Mutating a minibinder against a Streptomyces resolvase domain

The target is the N-terminal domain of a Streptomyces resolvase: MSTARDTAVLYVCAERSPGNPGVAAERAEQEGKEFAEARNLGVVETIRDPYGEVDPQARMGWQKVRRMAVRREICTVIVRWPSAISPDHETRYTEIAALQENGVRVLFSWAPLAEGPVQ

The starting design is a 66-residue minibinder: RSALLAALERQSGYEILAAQREEFERPVTVFLNIYDPRRGKTYVADYVYEKGADPLAGELRILAEQ

Predicted complex (target, then binder):
């Protein structure tokens, strides 16, 4: 019957910290992998972009994410924060919509899981 | 918990599970993790309003279902 987990790509574009330039990217990657395991998602690739380019379509890594979505190679993209896609509201909305048009879910690992309200 | 978040819950009917505010020179952005009790679904959304304007005059947009 089913032999594989749903596939995901983990996308990382994290601001550099003074003193520890790679720590935010490493944390985003670790948290994203744990998030994926909790949801039984198979991370087929971790794609990193350097921080600084605000236009996601100009980023090599994000271009690859878009291509994987068009080619139906993944079902899910995991990102820690919506701002990792773009600091611009309209731009991130448009990019997320484009992935969803290709049937790709976008999950934000910052947000709590949907376990329902707890009393 | 801020008065803005409480007002957004009243206006939208969503329950806000988590919020993260970004406070740079750009329009103020609040990332929201919200629960819609009518659908039983959780979403990530953003809420954007102009700095110096009425914070309740902003725009909430659903980005993705979680």
């Amino acid at each position: 019957m089913s032999t594989a987990r749903d596939t995901a790509v983990l996308y990382v574009c994290a601001e550099r910290s003074p003193g520890n330039p790679g720590v935010a990217a490493e944390r985003a990657e670790q948290e994203g992998k744990e998030f994926a395991e909790a949801r039984n998602l198979g991370v087929v690739e971790t794609i990193r972009d350097p921080y600084g380019e605000v236009d996601p379509q100009a980023r090599m890594g994000w271009q690859k994410v878009r291509r994987m979505a068009v080619r139906r190679e993944i079902c899910t993209v995991i990102v820690r924060w919506p701002s990792a896609i773009s600091p611009d509201h309209e731009t991130r909305y448009t990019e997320i919509a484009a992935l969803q048009e290709n049937g790709v879910r976008v999950l934000f690992s910052w947000a709590p899981l949907a376990e329902g309200p707890v009393q | 918990r801020s008065a803005l978040l409480a007002a957004l819950e009243r206006q939208s009917g969503y329950e806000i599970l988590a919020a993260q505010r970004e406070e740079f020179e750009r329009p103020v952005t609040v990332f929201l993790n919200i629960y819609d009790p009518r659908r039983g679904k959780t979403y990530v959304a953003d809420y954007v309003y102009e700095k110096g304007a009425d914070p309740l005059a902003g725009e909430l947009r659903i980005l993705a279902e979680q």

Every structure and outcome here is a computed prediction, and nothing has been measured in an assay.

The binder lays four strands against the target. Its Phe31, Val44 and Leu63 meet a largely nonpolar surface that includes target Pro82, Tyr93, Ile96, Phe108 and Trp110, while its Asp46 and Arg61 form salt bridges with target Arg92 and Glu90. Each variant is compared with the reference, the best design so far. Mutations are always in the binder, and the residues they contact belong to the target.

What happens on mutating phenylalanine 31 to glutamine, valine 44 to serine and leucine 63 to threonine? Phe31 rests on target Pro82, Ser83, Arg92 and Trp110, and Val44 on Phe108 and Trp110. Leu63 touches Pro82, Tyr93 and Ile96, with a backbone hydrogen bond to Gln100.

Result: The variant is predicted to bind far worse, and no reliable pose emerges. Polar side chains probably cover this greasy surface poorly, though no single mutation can be blamed.

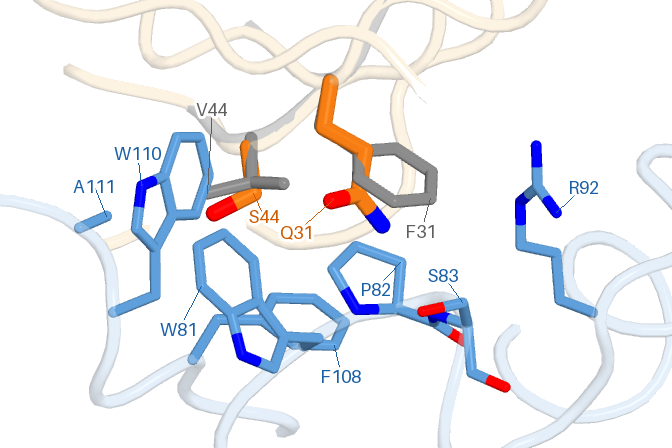
Phenylalanine 31 to glutamine and valine 44 to serine, overlaid on the earlier pose near target Pro82, Phe108 and Trp110, with old side chains gray, new ones orange and target residues blue. Dashes in these pictures mark polar contacts in a single prediction; a bond that most other predictions lack is treated as absent in the text.

How about alanine 18 to glycine, glutamine 20 to arginine and asparagine 33 to phenylalanine? Ala18 grazes target Trp110, Gln20 lies against Trp81 and Trp110, and Asn33 touches Ala111 and hydrogen-bonds to the Pro112 backbone.

Result: Together they are predicted to improve binding, and this becomes the reference. Gly18 brushes Ala114 and Glu115, Arg20 keeps both tryptophans, and Phe33 stays on Ala111 without the hydrogen bond. Arginine's flat, charged tip suits aromatic rings, and phenylalanine offers more nonpolar surface, so either may contribute.

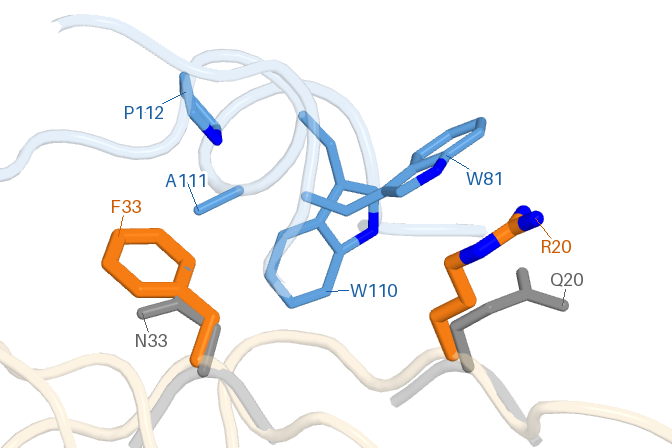
Asparagine 33 to phenylalanine and glutamine 20 to arginine, with target Trp81, Trp110, Ala111 and Pro112.

What follows from arginine 20 to tyrosine, valine 44 to alanine and glutamine 66 to methionine? Arg20 sits on the target's two tryptophans and Val44 on Phe108 and Trp110. Gln66 touches Leu107 and hydrogen-bonds to the backbone of Val106 and Phe108.

Result: Predicted binding is worse, so the reference stays. Tyr20 retains the tryptophans, but Ala44 loses Trp110, and Met66 touches Leu107 and Phe108 without hydrogen bonds. The pose shifts, taking binder Phe31 off Ser83 and Arg92. Any of these losses could matter.

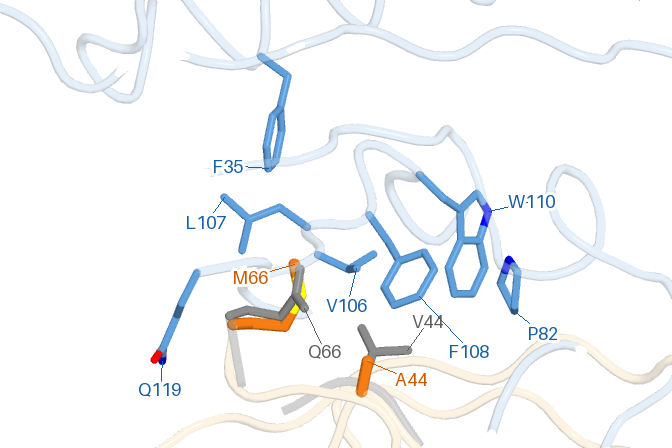
Glutamine 66 to methionine and valine 44 to alanine, with target Val106, Leu107, Phe108 and Trp110.

What does tyrosine 35 to phenylalanine do? Tyr35 has no lasting contact with the target.

Result: Predicted binding is essentially unchanged, and the mutation is not kept. Phe35 makes no steady contact either, so the hydroxyl seems to have no interface role.

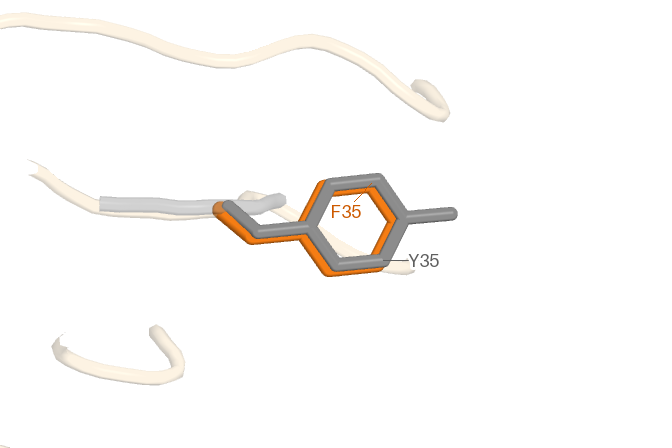
Tyrosine 35 to phenylalanine, with no target residue near enough to draw.

Suppose we mutate arginine 20 to glutamine, phenylalanine 33 to arginine and leucine 63 to glutamate? Arg20 contacts target Trp81 and Trp110, Phe33 contacts Ala111, and Leu63 lies among Pro82, Tyr93 and Ile96.

Result: This set is predicted to impair binding severely, leaves no dependable pose, and is dropped. Since the starting design accommodates Gln20, the likelier trouble is putting charges against nonpolar patches at 33 and 63.

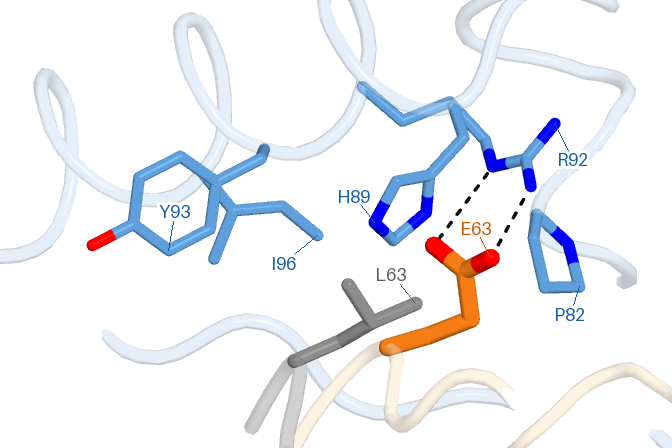
Leucine 63 to glutamate, with target Pro82, Tyr93 and Ile96.

And arginine 20 to phenylalanine, threonine 29 to glutamine and isoleucine 62 to valine? Arg20 leans on the target's tryptophan pair, while Thr29 only skims Arg92 and Ile62 skims Tyr93.

Result: The variant is predicted to bind much worse and is set aside. Phe20 adds Pro112 and Leu113, Gln29 hydrogen-bonds to Arg92 and the Pro87 backbone, and Val62 still skims Tyr93. However, the pose moves, and binder Phe31 loses Ser83 and Trp110. The new contacts may come at the expense of the central fit.

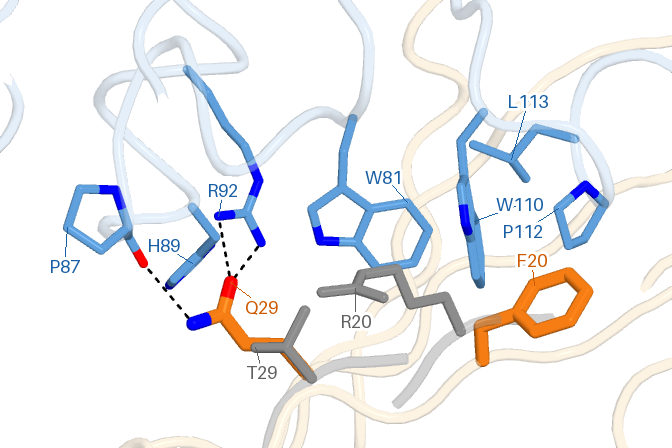
Arginine 20 to phenylalanine and threonine 29 to glutamine, with target Trp81, Pro87, Arg92 and Trp110.

How does glutamate 22 to tyrosine fare? In the reference, Glu22 hydrogen-bonds to target Ser83.

Result: It is predicted to impair binding and is not adopted. Tyr22 rests on Ser83 and Pro87, and that packing apparently cannot replace the hydrogen bond.

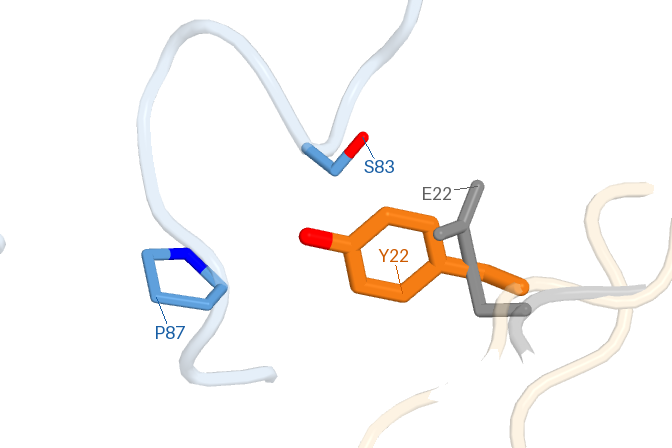
Glutamate 22 to tyrosine, with target Ser83 and Pro87.

What of threonine 29 to serine? Thr29 makes only glancing contact with target Arg92.

Result: This variant is predicted to bind better and becomes the reference. Ser29 hydrogen-bonds to Arg92, and binder Phe24 settles onto Ser83 and Pro87. Removing the methyl group plausibly frees the hydroxyl to reach the arginine and allows a closer fit nearby.

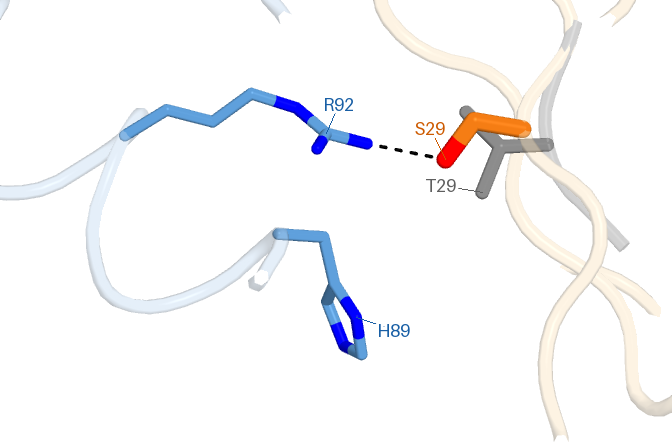
Threonine 29 to serine, with target His89 and Arg92.

What comes of arginine 1 to glutamine, leucine 32 to tyrosine and leucine 63 to glycine? Arg1 touches target Pro117, Leu32 hardly reaches Trp110, and Leu63 covers Pro82, Tyr93 and Ile96.

Result: Predicted binding is far worse, with no trustworthy pose, and the reference stands. Glycine removes the side chain at 63 and can destabilize a strand. All three variants lacking Leu63 lose a reliable pose, which suggests it is an anchor, although each carries other mutations.

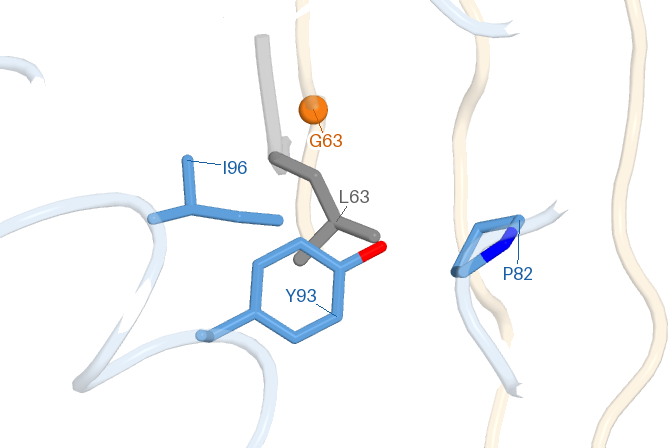
Leucine 63 to glycine, with target Pro82, Tyr93 and Ile96.

Where does glutamate 22 to glutamine lead? Glu22 is the hydrogen-bond partner of target Ser83.

Result: The variant is predicted to bind about equally well, so Glu22 stays. Gln22 preserves the bond. Taken with the tyrosine variant, this suggests that the hydrogen bond matters more than the charge.

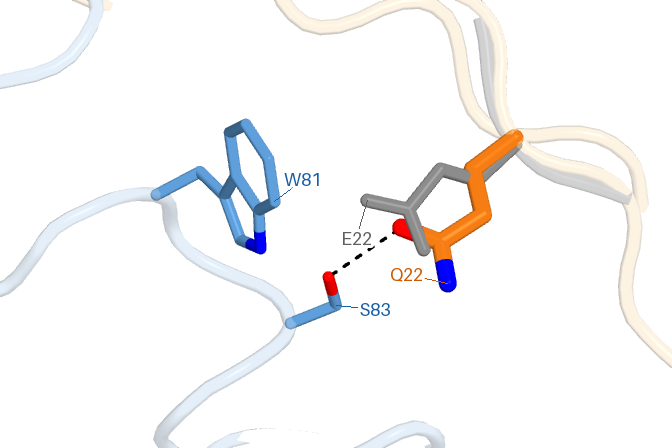
Glutamate 22 to glutamine, with target Trp81 and Ser83.

What if we combine phenylalanine 33 to valine, aspartate 46 to threonine and arginine 61 to histidine? Phe33 now covers target Ala111 and Pro112, Asp46 pairs with Arg92, and Arg61 pairs with Glu90 while touching Tyr93.

Result: The combination is predicted to impair binding greatly and is discarded. Val33 moves to Trp110, Thr46 just grazes Pro82 and Arg92, and His61 meets His89. Both original salt bridges vanish, and in the shifted pose binder Glu22 leaves Ser83 for Arg92. Lost charge pairing and lost packing may both contribute.

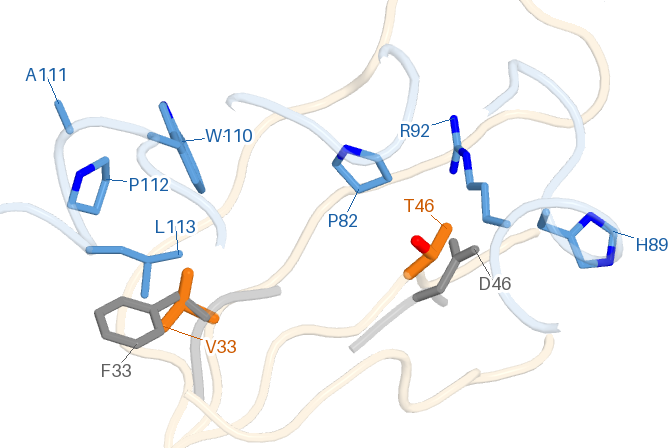
Phenylalanine 33 to valine and aspartate 46 to threonine, with target Arg92, Trp110, Ala111 and Pro112.

What is the effect of valine 44 to isoleucine? Val44 sits against target Phe108 and Trp110.

Result: Little changes in predicted binding, and valine remains. Ile44 contacts the same rings, while binder Gln66 loses its hydrogen bond to Val106. The site seems to accept either branched nonpolar residue.

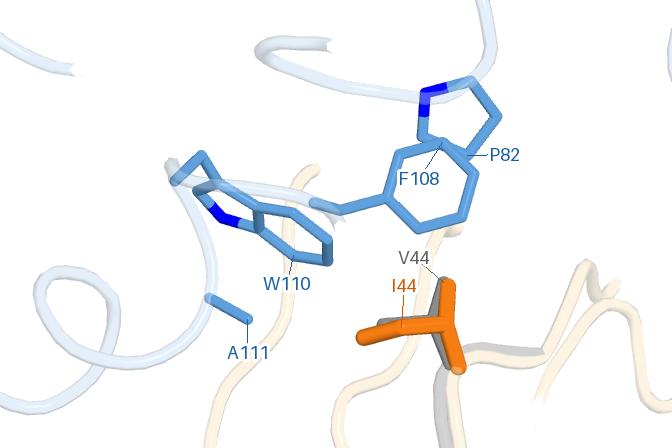
Valine 44 to isoleucine, with target Phe108 and Trp110.

How about alanine 19 to isoleucine? Ala19 lightly brushes target Trp110 and Ala114.

Result: Predicted binding stays about level, and the reference is retained. Ile19 forms a backbone-to-backbone hydrogen bond with Glu115, and binder Ile16 reaches Pro117. The contacts do not explain why this brings no gain.

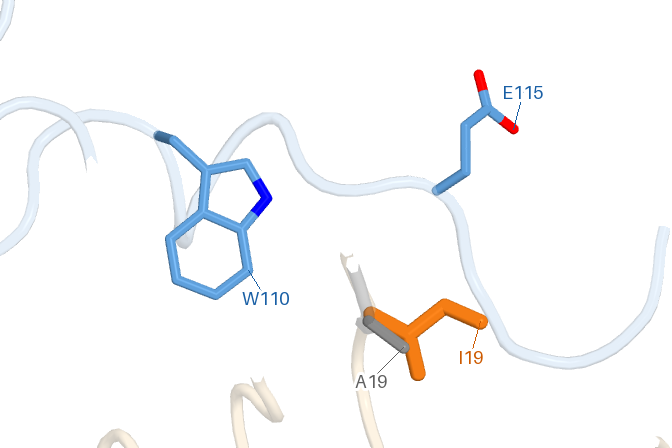
Alanine 19 to isoleucine, with target Trp110 and Glu115.

What happens with serine 29 to glutamate? Ser29 hydrogen-bonds to target Arg92.

Result: The variant is predicted to bind worse, so serine stays. Glu29 forms a salt bridge with Arg92, but binder Phe24 loses Ser83 and binder Leu63 loses its backbone bond to Gln100. A longer side chain may disturb the surrounding fit, which would also agree with the earlier variant containing Gln29.

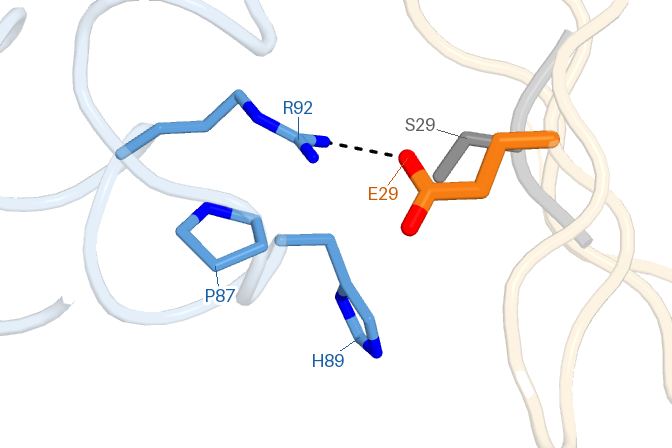
Serine 29 to glutamate, with target Pro87, His89 and Arg92.

What does arginine 20 to alanine do? Arg20 lies across target Trp81 and Trp110.

Result: The mutation is predicted to impair binding and is not carried forward. Ala20 still touches both rings but presumably covers less of them. Size alone may not suffice, since the tyrosine and phenylalanine variants also fall behind, albeit alongside other mutations.

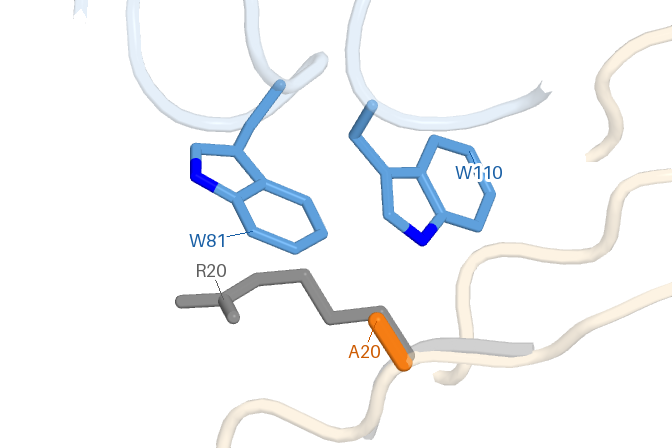
Arginine 20 to alanine, with target Trp81 and Trp110.

And arginine 61 to lysine? Arg61 forms a salt bridge with target Glu90 and rests on Tyr93.

Result: Predicted binding is much the same, and the reference holds. Lys61 keeps Tyr93 but loses the salt bridge, which therefore appears dispensable.

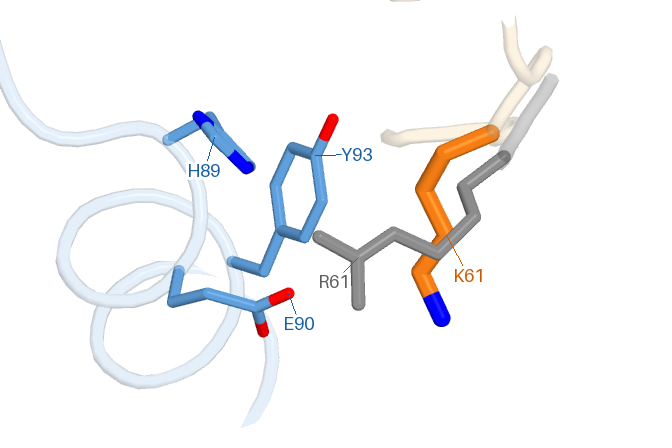
Arginine 61 to lysine, with target His89, Glu90 and Tyr93.

The best design overall carries alanine 18 to glycine, glutamine 20 to arginine, threonine 29 to serine and asparagine 33 to phenylalanine. It is predicted to bind far better than the start, with a confidently modelled interface.

Its sequence is: RSALLAALERQSGYEILGARREEFERPVSVFLFIYDPRRGKTYVADYVYEKGADPLAGELRILAEQ

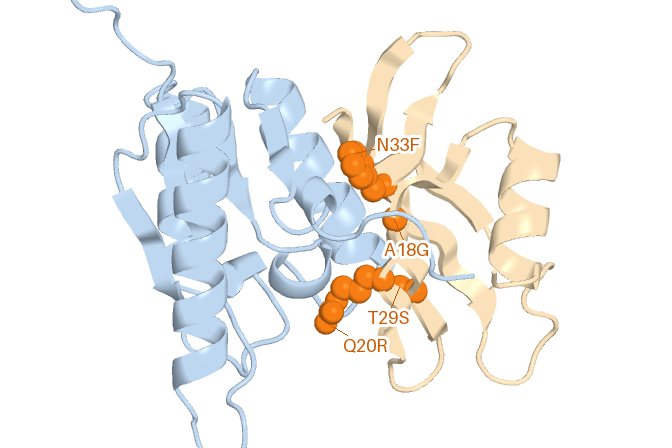
The final complex, with the target pale blue, the binder pale orange and side chains that differ from the start as orange spheres.

What does this target want from a binder? The predictions favor a nonpolar core: binder Phe31 over target Pro82 and Trp110, valine or isoleucine at 44 against Phe108 and Trp110, Leu63 against Tyr93 and Ile96, and Phe33 on Ala111 and Pro112. Support for Phe31, Phe33 and Leu63 comes only from combined mutations.

Around that core, they favor arginine at 20 on the target's tryptophans, glutamate or glutamine at 22 for Ser83, and a small serine at 29 for Arg92. Binder Asp46 and Gln66 are probably worth keeping for their bonds to Arg92 and the target backbone, while position 61 accepts arginine or lysine. The predictions argue against polar, charged or shrunken side chains in the core, and against extra contacts that displace the existing fit.